# Substitutions in a nanobody against a Hyphomicrobiales carrier domain-containing protein

Target, a carrier domain-containing protein from Hyphomicrobiales (possibly a single domain of it): MTIETRRIVVDALQKAMGTFDNSELSARLNDPAGNVALSELGLDSLTGIEWCMEIETATGLELDPAVLGRLDTLSAFVAHVAGRIEAK

Starting nanobody, numbered sequentially along the chain: QVQLVESGGGLVQAGGSLRLSCAASGSSLSSYNIGWYRQAPGKQRDFLAVIDSGGRTLYADSVKGRFTISRDNAKNTAYLQMNSLKVEDTAVYYCAAIPPNEFEFKYWGQGTQVTVSS

The predicted pose of the binder on its target:
Amino acid sequence: MTIETRRIVVDALQKAMGTFDNSELSARLNDPAGNVALSELGLDSLTGIEWCMEIETATGLELDPAVLGRLDTLSAFVAHVAGRIEAK
Amino acid sequence: QVQLVESGGGLVQAGGSLRLSCAASGSSLSSYNIGWYRQAPGKQRDFLAVIDSGGRTLYADSVKGRFTISRDNAKNTAYLQMNSLKVEDTAVYYCAAIPPNEFEFKYWGQGTQVTVSS
């Protein structure tokens, strides 16, 4: 997992959901080591699909949004995406 | 538990239009998110569009501007209006549903064939 992968995932999140009003959450999103639970993001199935689509545009991957229901943290999702990039 | 049945597929010339229907039974669709996928022979299933219970929509880039998803909760039916059809749109089209508070399309129709001729 790279800092570049996290940057791609967080940029895609902002495209899908816009900016977050919570300055503390925003700081943790933008910190490469920041700890963010997925439950803090207010995702629903539509925004989860959109997030995955934005990552697909940036990376050329095919991602299954169902994985968002099985992962607890942003770091786990970034690791999932990084693993998919390496398997291409 | 919801059962989904697609209809409205058929043969159409390139540049033409077609409207697909997704009729639900067994449960109301009103709280479900409804989407459309397609699959051509030998290819992966391809996401097209989704509409949530509040009417928000999302489209794949490949169909944005040409396809419109809608729902009529009183008829327990979702629709896919397809305009400016291309030969590349030839596929079996599936509707699918995401239950409330989930991320996965769990219920799938059997599919309807759309064939676009040049």

All structures and changes in binding here were predicted by computation, not measured.

## Trial 1: Leu58Val

With Leu58Val, the binder was predicted to grip the target better than the starting design. In CDR2, Leu58 had packed against the target's Leu46, Ile49, Glu50 and Met53. Valine gave up Ile49 but kept the rest, and the binder's Asn33 gained contact with Leu46. The shorter hydrophobic side chain may have let the surfaces settle together more closely. This variant became the reference, the design to build on and compare against.

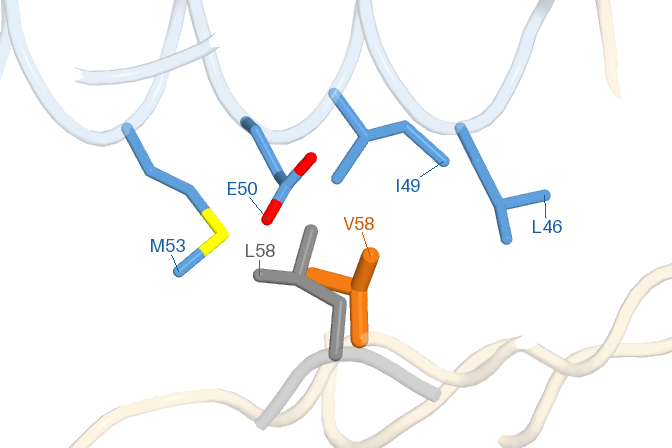
Leu58Val beside target Leu46, Ile49, Glu50 and Met53, with the old side chain gray, the new one orange and target residues blue. Each close-up shows one of several predicted models, with close polar atoms joined by dashes; the discussion ignores those that don't recur across predictions.

## Trial 2: Val58Tyr

With Val58Tyr, predicted binding came out far weaker than for the reference. Tyrosine reached the target's Ile49 and kept Glu50 and Met53, but both it and the binder's Asn33 lost Leu46. The ring was probably too bulky to preserve that fit.

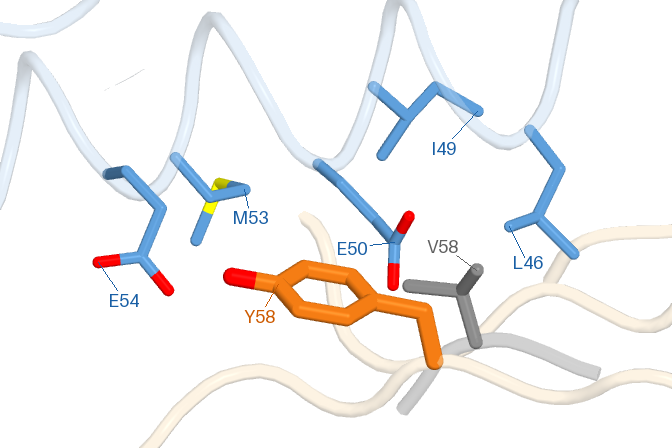
Val58Tyr with target Leu46, Ile49, Glu50, Met53 and Glu54.

## Trial 3: Ile98Leu and Glu104Arg

Next to the reference, the variant with Ile98Leu and Glu104Arg was predicted to bind worse. Both CDR3 positions kept their target partners, Ser45 for 98 and Ala66 for 104. The binder's Glu102 even gained a backbone hydrogen bond to Ser45, and its Phe103 reached Gly48. These contacts did not explain the decline, and neither substitution could be singled out.

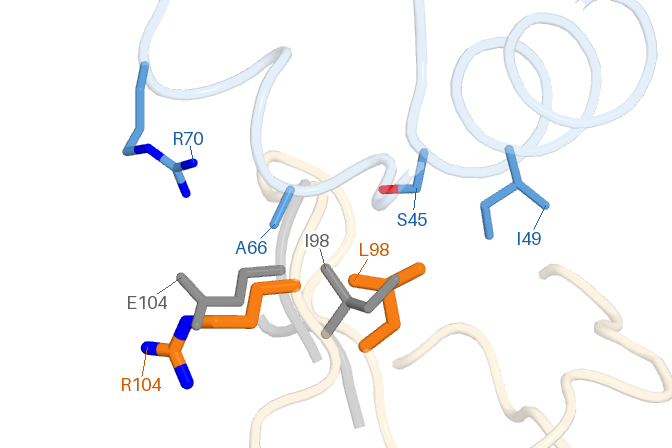
Ile98Leu and Glu104Arg with target Ser45, Ile49, Ala66 and Arg70.

## Trial 4: Asp52Pro

Asp52Pro made predicted binding far weaker. In the reference, Asp52 of CDR2 rested against the target's Leu46, but the proline variant could not be placed reliably on the target. Proline restricts the backbone and lacks an amide hydrogen, so it may have distorted the loop.

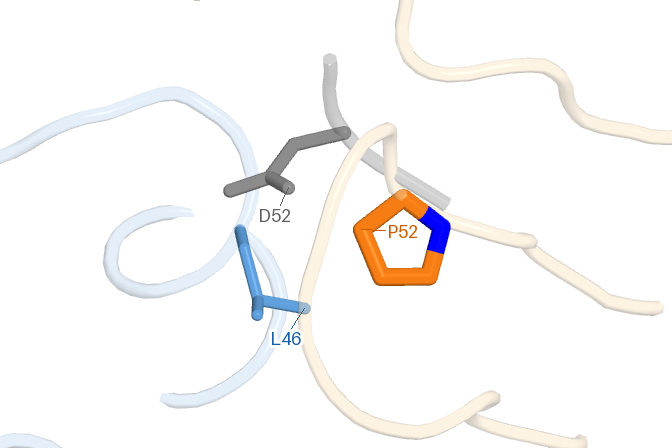
Asp52Pro with target Leu46.

## Trial 5: Tyr59Glu and Glu104Gly

Tyr59Glu with Glu104Gly was worth a look because the pair impaired predicted binding. Position 59 in CDR2 only grazed the target's Met53, before and after. Glu104 had packed against the target's Ala66, which glycine hardly reached. Lost packing or a floppier CDR3 could have been responsible, though so could the new charge at 59.

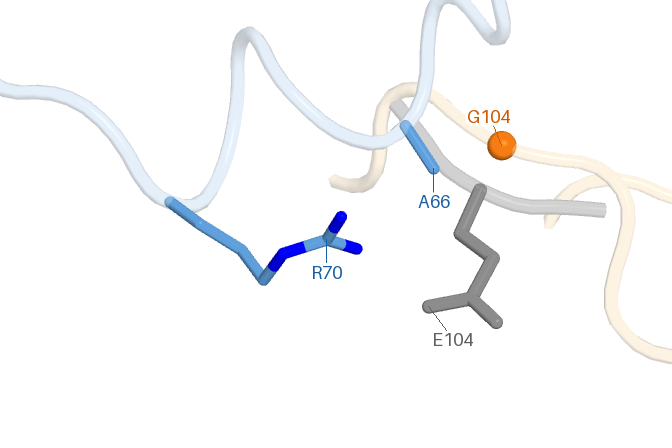
Glu104Gly with target Ala66 and Arg70.

## Trial 6: Arg56Leu and Thr57Ser

Once Arg56Leu and Thr57Ser were made, the binder was expected to grip far more loosely than the reference. In CDR2, Arg56 had formed a salt bridge with the target's Asp44 and lain against Leu46, while Thr57 only brushed Leu46. The variant had no dependable modelled position. Leucine cannot form a salt bridge, which made that loss the likelier cause, but neither substitution was tried alone.

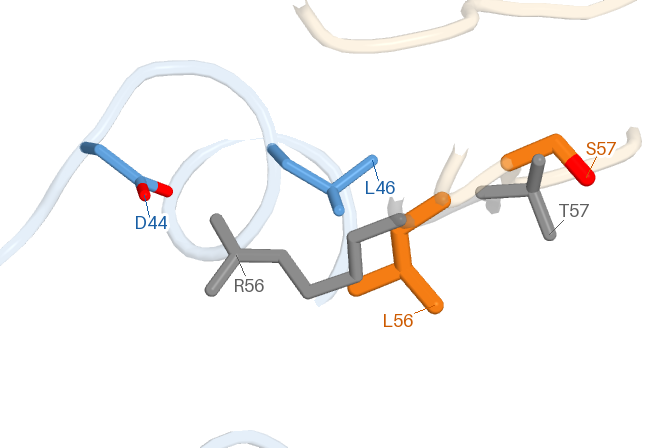
Arg56Leu and Thr57Ser with target Asp44 and Leu46.

## Trial 7: Val58Lys

With Val58Lys, the binder's predicted grip was far worse. Lysine still touched the target's Leu46 and Glu50, but it lost Met53 and formed no salt bridge with Glu50. The binder's Asn33 also lost Leu46, and its Val50 lost Ile49. A long, charged side chain apparently disturbed this largely hydrophobic patch.

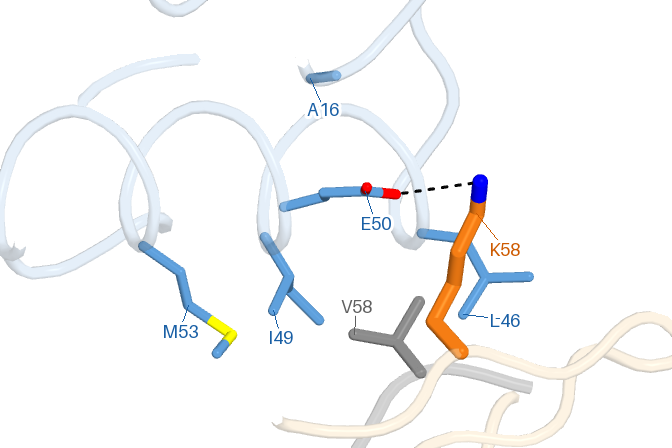
Val58Lys with target Ala16, Leu46, Ile49, Glu50 and Met53.

## Trial 8: Val58Thr

With Val58Thr, computed binding came out far weaker than for the reference. Threonine is nearly valine's shape, with a hydroxyl replacing a methyl. It hydrogen-bonded to the target's Glu50 but no longer packed against Leu46 or Met53, and the binder's Asn33 lost Leu46 too. Small size alone was evidently not enough, and the nonpolar packing seemed to matter more than the new hydrogen bond.

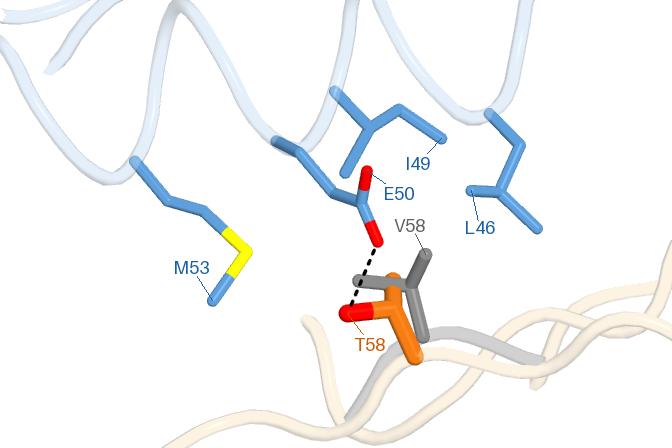
Val58Thr with target Leu46, Ile49, Glu50 and Met53.

## Trial 9: Val50Leu

Next to the reference, the Val50Leu variant was modelled as binding far worse. At this CDR2 position, leucine contacted the target's Leu46 and Ile49 just as valine had, but the binder's Asn33 again lost Leu46. The extra carbon may have crowded a snug site.

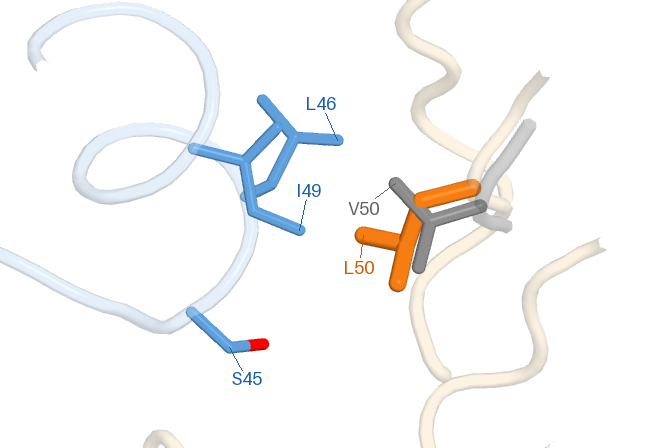
Val50Leu with target Ser45, Leu46 and Ile49.

## Trial 10: Pro100Glu and Asn101Phe

Pro100Glu and Asn101Phe together made predicted binding stronger. Neither original CDR3 residue had held a consistent contact with the target. Now Glu100 formed a backbone-to-backbone hydrogen bond with the target's Ser45, and Phe101 packed against Asp44. The binder's Phe103 traded Gly69 for Gly48 and gained a main-chain hydrogen bond with Ala66.

Removing proline frees a backbone amide and allows new conformations, which may have helped the loop seat itself even though Glu100 lay near the like-charged Asp44. The credit could not be divided between the substitutions, and both entered the reference.

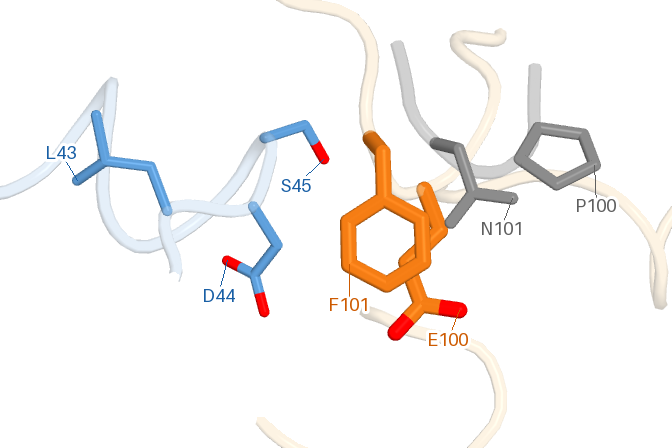
Pro100Glu and Asn101Phe with target Leu43, Asp44 and Ser45, the old binder laid onto the new pose.

## Trial 11: Glu102Ser

Glu102Ser was worth a look because it sharply impaired predicted binding. Both side chains at this CDR3 position scarcely touched the target's Ser45. The binder's Glu100 gained a backbone hydrogen bond to Ser45 and was no longer close to Asp44, changes that looked harmless. The contacts left the drop unexplained, though Glu102 may have supported the loop's shape.

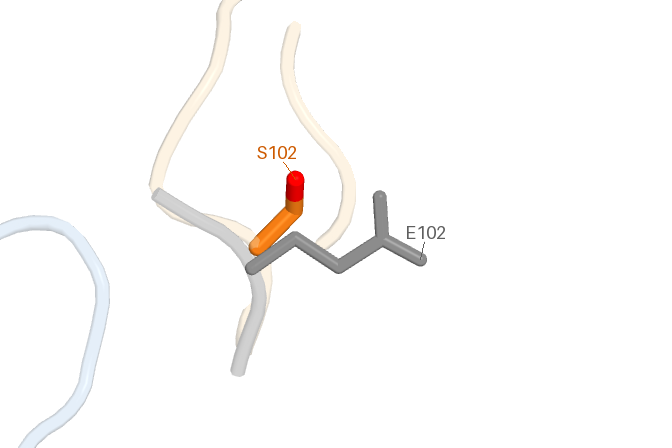
Glu102Ser, with no target residue close enough to be drawn.

## Trial 12: Phe103His

Once Phe103His was made, the predicted grip was far looser than the reference's. Phe103 in CDR3 had nestled among the target's Leu43, Asp44, Ser45, Gly48 and Leu68, with its backbone hydrogen-bonded to that of Ala66. Histidine held no stable contact. Elsewhere, the binder's Val58 lost Met53 and its Phe105 lost Ile49. The smaller, more polar ring probably could not replace a hydrophobic anchor on which the wider interface depended.

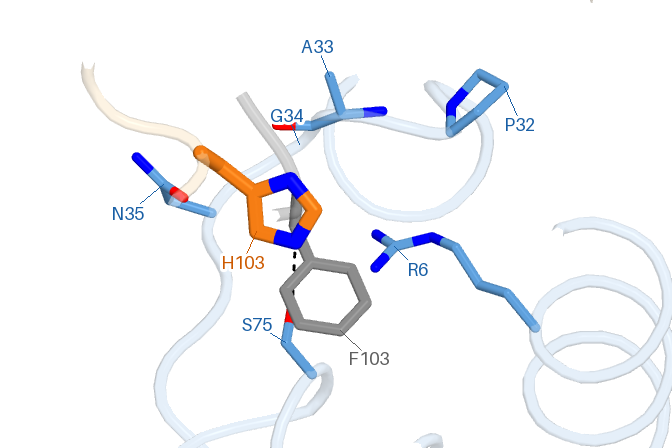
Phe103His with target Arg6, Pro32, Ala33, Gly34, Asn35 and Ser75, the old binder laid onto the new pose.

## Trial 13: Pro99Arg

With Pro99Arg, the binder was predicted to grip the target better. Proline and arginine alike only skimmed the target's Ser45, so direct contacts did not account for the gain. A freer CDR3 backbone or added positive charge facing an acidic target might have helped. Arg99 was carried into the reference.

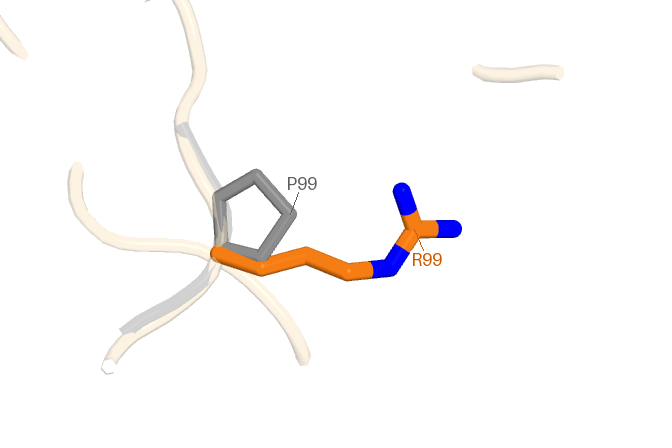
Pro99Arg, with no target residue near enough to be drawn.

## Trial 14: Ile98Tyr

With Ile98Tyr, predicted binding came out far weaker than for the reference. Ile98 had sat against the target's Ser45, whereas the tyrosine variant gave no trustworthy model of the complex. There may have been too little room for an aromatic ring at the base of CDR3.

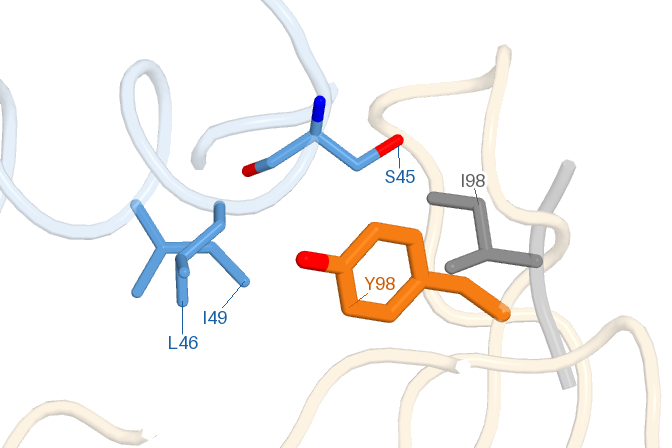
Ile98Tyr with target Ser45, Leu46 and Ile49.

## Trial 15: Glu100Gln

Next to the reference, the Glu100Gln variant was predicted to bind about equally well. Glutamine removed the negative charge near the target's Asp44 and kept the main-chain hydrogen bond with Ser45. This suggested that the repulsion cost little and that the position contributed mainly through its backbone. The reference kept Glu100.

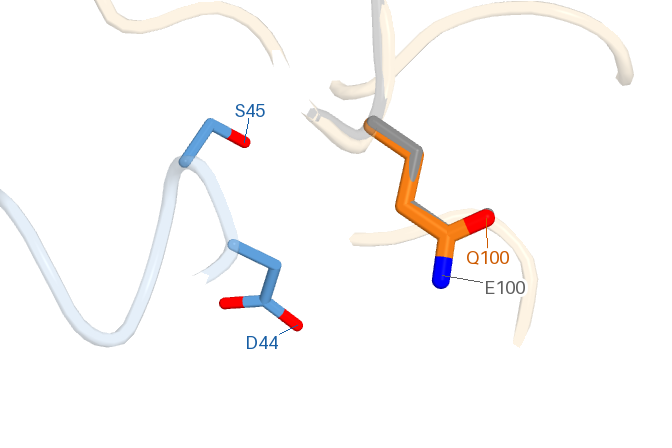
Glu100Gln with target Asp44 and Ser45.

## Trial 16: Val50Gln and Val58Ile

Val50Gln and Val58Ile together made computed binding far weaker. Val50 had packed against the target's Leu46 and Ile49, and Val58 against Leu46, Glu50 and Met53. The variant's placement was too uncertain to assign new contacts. A polar amide at 50, extra bulk at 58, or both could have spoiled the fit.

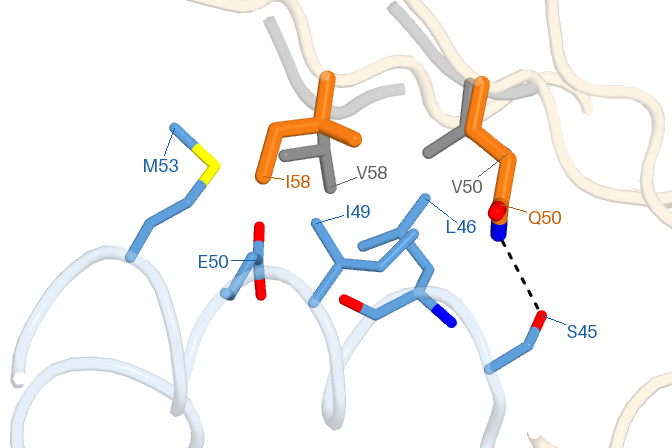
Val50Gln and Val58Ile with target Ser45, Leu46, Ile49, Glu50 and Met53.

## The final design

The best design was the reference from trial 13, carrying Leu58Val, Pro99Arg, Pro100Glu and Asn101Phe. It was predicted to bind far better than the starting nanobody, with a confidently modelled interface.

Final sequence: QVQLVESGGGLVQAGGSLRLSCAASGSSLSSYNIGWYRQAPGKQRDFLAVIDSGGRTVYADSVKGRFTISRDNAKNTAYLQMNSLKVEDTAVYYCAAIREFEFEFKYWGQGTQVTVSS

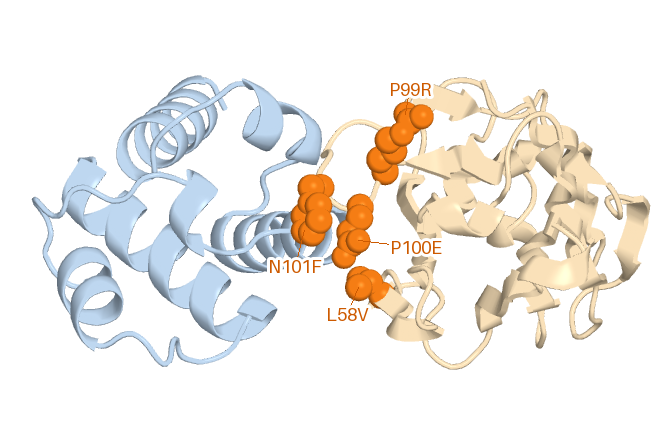
The final complex, with the target pale blue, the binder pale orange and side chains that differ from the start as orange spheres.

## What this target wants from a binder

The predictions favored compact hydrophobic side chains against the target's helical patch of Leu46, Ile49 and Met53. Valine did best at binder positions 50 and 58, with Phe47 and Phe105 completing the packing. Asn33 hydrogen-bonded to the target's Ser45, and its contact with Leu46 accompanied the better fit. Around the target's Asp44 and Leu46, the predictions favored keeping the salt-bridging Arg56 and Asp52.

In CDR3, they favored Phe103 as the apparent anchor, Ile98 against the target's Ser45 and Glu102 despite its scant contact. Arg99 was preferred to proline, and Phe101 did well alongside either glutamate or glutamine at 100, whose backbone bonded to Ser45. Glu104 was best retained, although it was only ever changed in pairs.

The predictions argued against bulky or polar side chains at 58, a larger one at 50, proline at 52, tyrosine at 98, serine at 102 and histidine at 103.